# Designing a minibinder against a bacterial CheW-like domain

This site posed a mixed chemical problem: greasy patches on a helix and on nearby strands lay among many charged side chains. A binder had to cover the hydrocarbon without leaving polar groups stranded. The target was a bacterial CheW-like domain-containing protein, and the binder had 91 residues. All structures and binding outcomes here were computed, not measured.

Target sequence: MVEKKQDIDEIRRVLEDMRQEYWESLEEVEGAAEESREFLIFRLGKERFGIAAEAVREVVRMPARLVPVPRVAAHIRGVFNLRGQILAVTDLGCLLGLSASAIGSTVRLVVVEAAGLNTALLAEKVEGLRRIASADIEPLTAGLGDFPREDAEGQVVETSGLVVLLNLERIFTHPDFVVNEKID

Starting binder: GRIRASLDEYRNRDGRLVFSLRFQAPPPPGEEDDPEAAALRPAVQVVVEVYGGGRFSVRVRRFNADLDEEARRELERAARRAIERLAALRQ

Predicted complex (target, then binder):
């Protein structure tokens, strides 16, 4: 209690000082820490999904065009340059057995790192970050259609509909998943 | 516009205490109450996970940072200052 509380209080103090330096801050700090996880919520077609925020490096605008890559897996929509790094664009909809994702003005690329792989996931719309209490996460039910249950961490029921929480570690370790094919 | 900050405190799946300090660009004029516009605003998040014994980790997450270059630079500067102050705690 003694040393751990003192260390935590110092961290909290530094962060609260930083928060107070900026105007119109939202008050989101309360002492009752409940087990929860943060997810980035996004849409593929009519389906809503979440991925662990820990896997997300950044969210960027869809580039004007993707460079096509011949003879790659169907789930690779192309590559693009992000500040000197070439990244493959992965269409999760294709991998999950959904229709190929549409390209529109709300499309974003979600740059992720999981299972030692680095790729940009194509999201038809990013809804934002959502904190979800672990107690609110339910097992994925058999009634969710064709979605593979082993590729999900669970589901959460919201007023606006069901969100399926994806397990990128499981998805990225599938034998059929390919992100960084060597193309010379 | 003036970037804003919010601070959240929670426990992750491993039971570790996590602090999340989020810096966010203000909404565009006339879009203050639009939830979809809110999701598109540039943001930088400094995440601190506590391991005990004075040890903690710091992660930076970026959302739509390329949508407004000026906001991006302000958000990155704010995040850097937070990281520097946290680094001082490690010494």

Each round edited the parent sequence, meaning the best design up to that point. Residues belong to the binder unless marked as the target's.

## Round 1: R61L and A82E

The R61L/A82E variant was predicted to bind less tightly than the parent sequence. Strand residue Arg61 had hydrogen-bonded to the backbone of target Ala53, while helical Ala82 had rested on target Met18. Removing a donor or putting charge against methionine could each have hurt, but the variant gave no reliable pose to inspect.

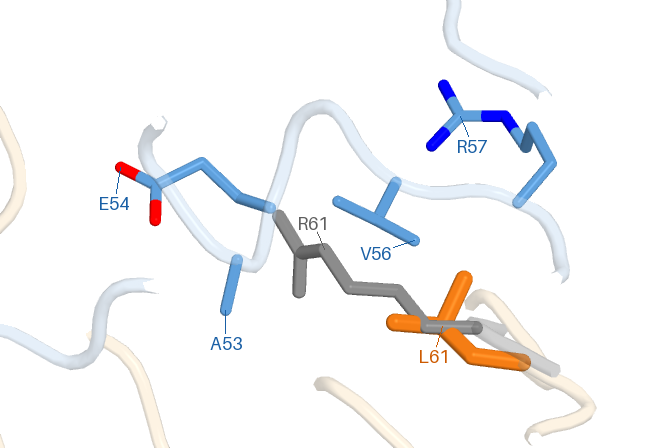
R61L near target Ala53 and Glu54, with the old side chain gray, the new one orange and target residues blue. Throughout, dashed lines are the polar contacts of just the one model drawn; only those that persist from model to model count as bonds in the text.

## Round 2: R2T and L40Y

Grafting R2T and L40Y onto the parent sequence left its predicted grip about the same. Thr2 gave up the loop's contact with target Trp23. On the first helix, Leu40 had grazed target Arg108, and tyrosine merely brushed more neighbors. Neither edit was kept.

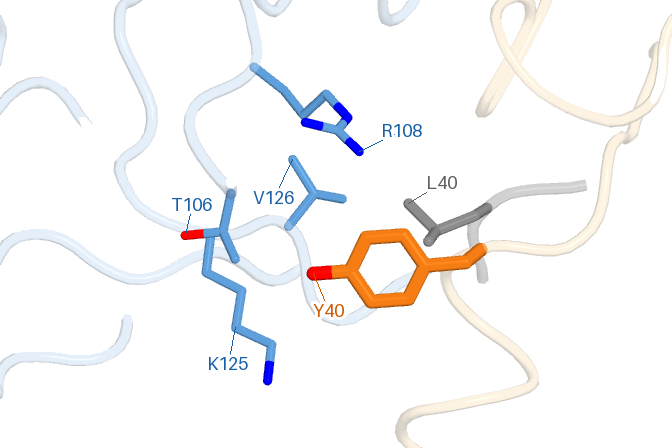
L40Y beside target Thr106, Arg108, Lys125 and Val126.

## Round 3: R11Q and D14R

With R11Q and D14R present, the modelled hold tightened, and both were kept. Position 11, on the first strand, only skimmed target Ser36 before and after, and loop position 14 made no lasting contact. Elsewhere, Asn64 and Asp66 gained hydrogen bonds to target Arg108 and Arg61, respectively, so the benefit may have been indirect.

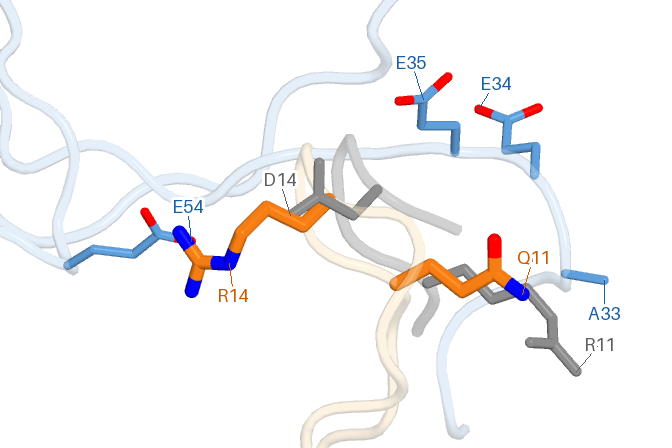
R11Q and D14R with target Ala33, Glu34, Glu35 and Glu54.

## Round 4: L40Q

The L40Q variant was predicted to bind more tightly and became the parent sequence. Glutamine hydrogen-bonded to the backbone of target Val126, something leucine's side chain could not do, which probably explained the gain. Gln11 also formed a backbone hydrogen bond with target Ser36.

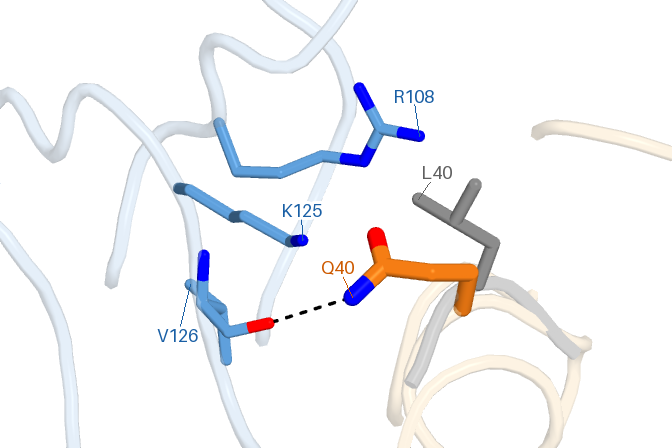
L40Q near target Arg108, Lys125 and Val126.

## Round 5: Q11R

Grafting Q11R onto the parent sequence greatly loosened its predicted grip. Gln11 had paired with target Ser36, and the variant could not be placed with confidence. Arginine has the same backbone groups and had occupied this position originally, so the contacts did not explain the drop.

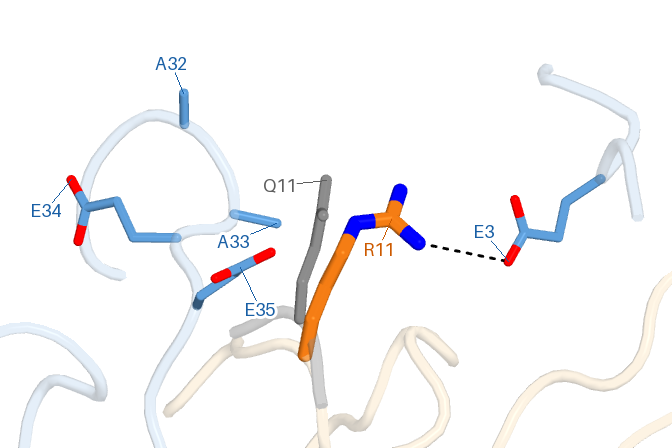
Q11R with target Glu3, Glu34 and Glu35.

## Round 6: Q11R, A82V and R90Q

With Q11R, A82V and R90Q together, the computed hold tightened, and all three were carried forward. Arg11 traded the bond to target Ser36 for a salt bridge with target Glu3. Val82 offered target Met18 more hydrocarbon than alanine had, while position 90, on the same helix, still lacked a steady contact. Since Q11R alone had fared badly, its effect evidently depended on one or both companions.

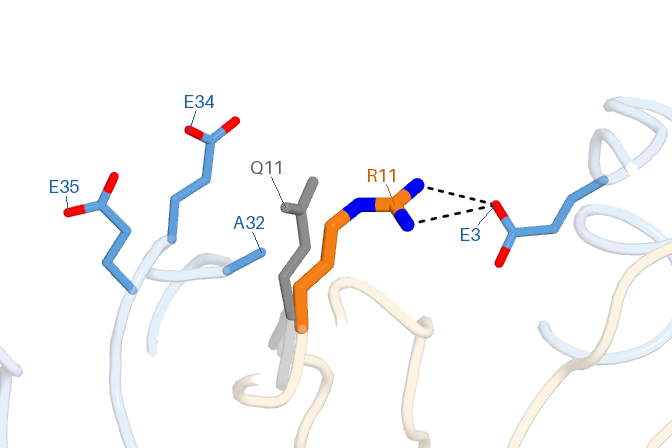
Q11R with target Glu3, Ala32, Glu34 and Glu35.

## Round 7: Y51D

The Y51D variant was predicted to bind less tightly than the parent sequence. Tyr51, on the third strand, had only grazed target Glu3, and aspartate held no contact. Backbone bonds from Ile3 and Ala5 to target Trp23 disappeared, suggesting that the tyrosine had supported the binder's shape or placement.

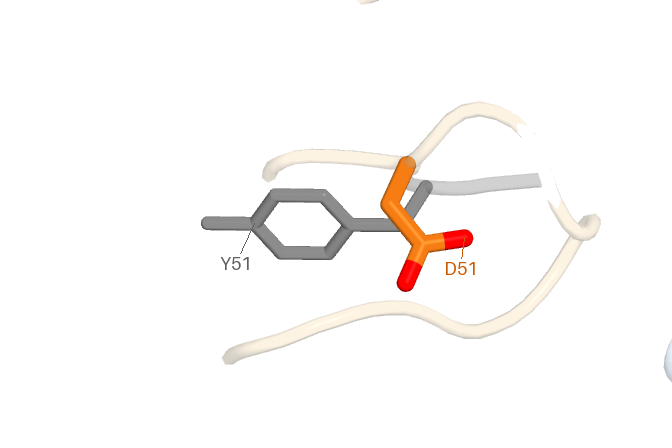
Y51D, with no target residue close enough to be drawn.

## Round 8: D8Q and Q40G

Introducing D8Q and Q40G sharply weakened the predicted grip. On the first strand, Asp8's salt bridge to target Arg131 became a hydrogen bond, with added packing on target Val29. Gly40 lost the bond to target Val126 and may have destabilized its helix. Either edit could have been responsible.

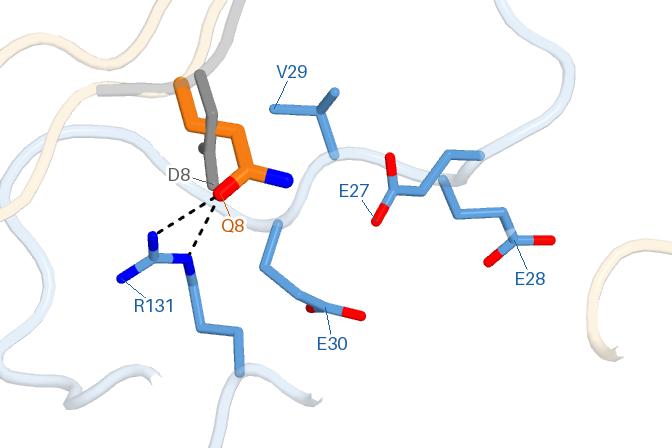
D8Q near target Glu28, Val29 and Arg131.

## Round 9: D33S

Once D33S was present, the modelled hold loosened greatly. Loop residue Asp33 had leaned on target Leu26, whereas serine made no stable contact. The binder's N-terminal contacts with target Trp23 also vanished, so the aspartate may have helped organize this edge of the interface.

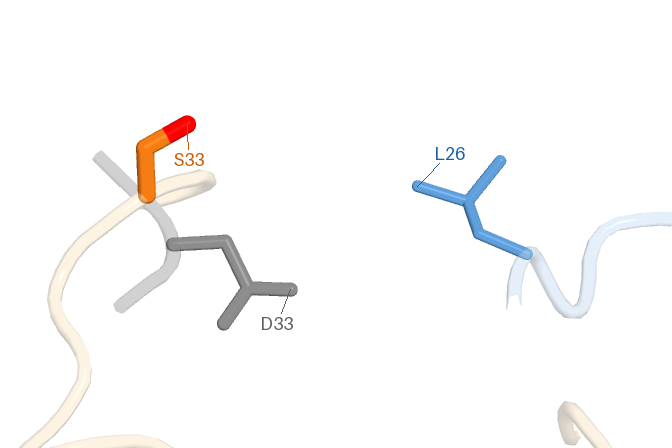
D33S beside target Leu26.

## Round 10: L7V and L21R

The L7V/L21R variant was predicted to bind about as tightly as the parent sequence and was set aside. On the first strand, the shorter Val7 withdrew from target Leu15 and Glu16. On the second, Arg21 kept leucine's packing on target Leu15, bonded to its backbone and formed a salt bridge with target Glu24. Gains and losses may have cancelled.

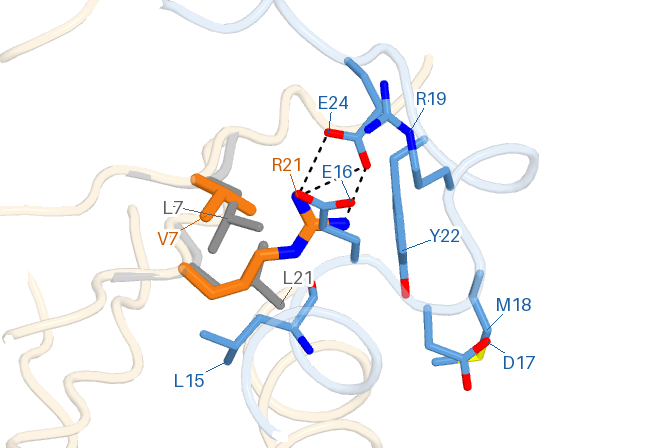
L7V and L21R with target Leu15, Glu16, Arg19 and Glu24.

## Round 11: A43M and V44L

Grafting A43M and V44L onto the parent sequence improved its predicted grip, and both stayed. Neither third-strand position had steadily touched the target, and afterward only Met43 brushed target Leu129. Neighboring Gln45 gained a hydrogen bond to target Glu38, and Arg11 paired with target Ser36. The larger side chains perhaps helped settle the sheet.

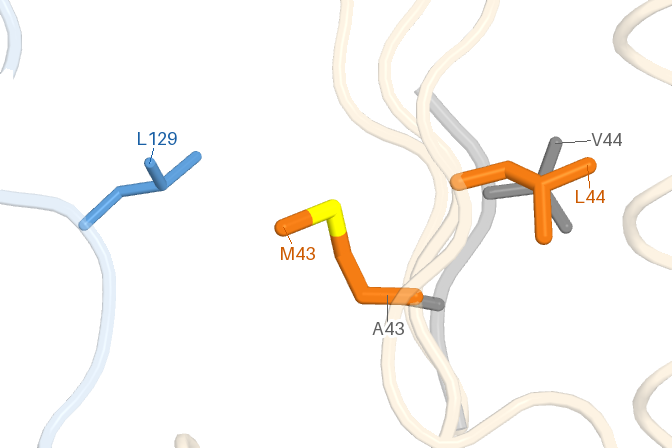
A43M and V44L near target Leu129.

## Round 12: A5M, M43S and R59K

With A5M, M43S and R59K present, the computed hold loosened sharply. Met5 touched target Arg19 and Tyr22, just as alanine had, while Ser43 lost the light contact with target Leu129. On the fourth strand, Lys59 lost arginine's hydrogen bond to the backbone of target Glu54. Crowding or lost contacts could have contributed, but no edit was isolated.

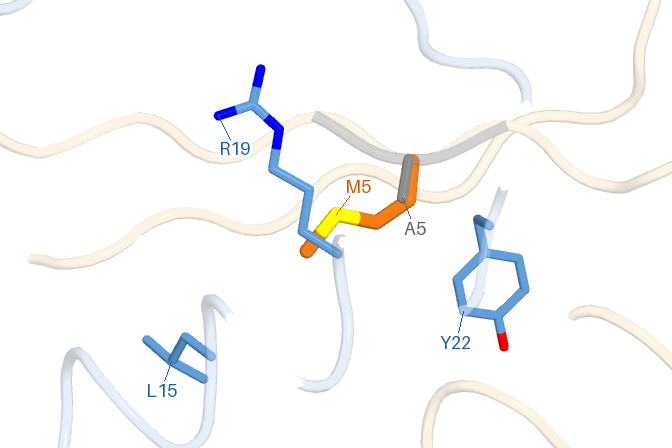
A5M against target Leu15, Arg19 and Tyr22.

## Round 13: F63E

The F63E variant was predicted to bind far less tightly, and no dependable pose emerged. Phe63, on the fourth strand, had nestled among target Leu40, Val56, Val59 and Leu129. Glutamate probably failed because it removed that packing and offered a water-loving charge to a hydrocarbon pocket.

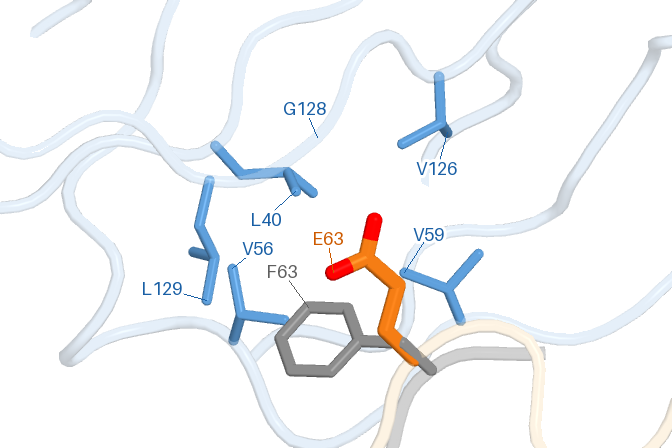
F63E laid onto the earlier design's pose, among target Leu40, Val56, Val59 and Leu129.

## Round 14: R13K, R22Q and R61Y

Adding R13K, R22Q and R61Y greatly loosened the predicted grip and left the pose uncertain. Loop residue Arg13 had lain against target Arg37, while Arg22 and Arg61 had both formed salt bridges with target Glu38. Removing both partners of that acid was a plausible cause, though the edits were not separated.

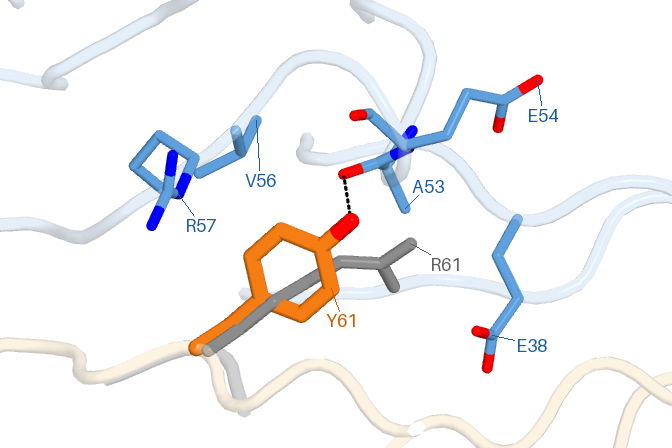
R61Y near target Glu38, Ala53 and Glu54.

## Round 15: R2Q and R81K

With R2Q and R81K present, the modelled hold stayed about the same, so neither was kept. Gln2 lost contact with target Trp23. Helical Lys81 still packed on target Met18 but dropped arginine's salt bridge to target Glu21, suggesting that this bridge was dispensable.

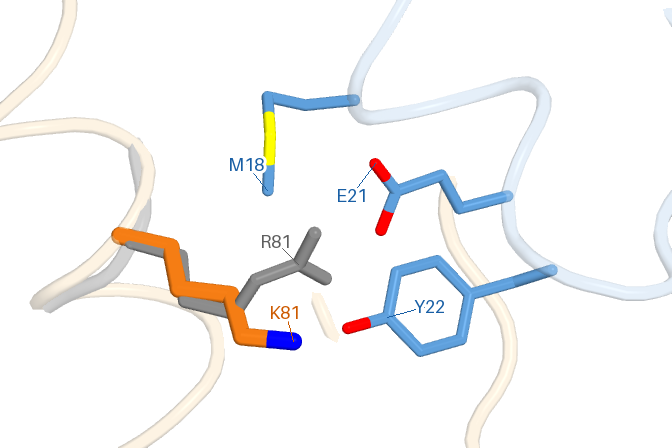
R81K beside target Met18, Glu21 and Tyr22.

## What the predictions favored

The best design came from round 11 and was predicted to bind far better than the start. It carried D14R, L40Q, A43M, V44L, A82V and R90Q, with position 11 back at arginine.

Final binder: GRIRASLDEYRNRRGRLVFSLRFQAPPPPGEEDDPEAAAQRPMLQVVVEVYGGGRFSVRVRRFNADLDEEARRELERAARRVIERLAALQQ

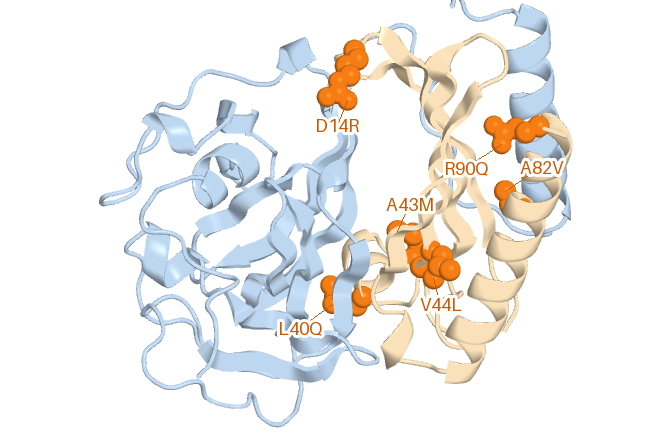
The final complex, with the target pale blue, the binder pale orange and side chains that differ from the start as orange spheres.

The predictions favored hydrophobic cover in two places. Phe63 filled the pocket around target Val56, Val59 and Leu129, while Phe19, Val82, Leu86 and Leu89 covered the helical face bearing target Ile11, Val14, Leu15 and Met18.

Around those patches, they favored matched polar groups. The clearest case was Gln40 reaching the backbone of target Val126, alongside backbone pairing from Arg62 and Asn64 to target Val59. Asp8 facing target Arg131, Arg22 and Arg61 facing target Glu38, and Arg59 bonding to target Glu54 also looked worth keeping, although they were only tested in combined edits.

The models argued against an acid at position 63 and against Y51D and D33S, despite the modest contacts at those two sites. Positions 2 and 81 appeared more forgiving, and Arg11 was favored only in some sequence backgrounds.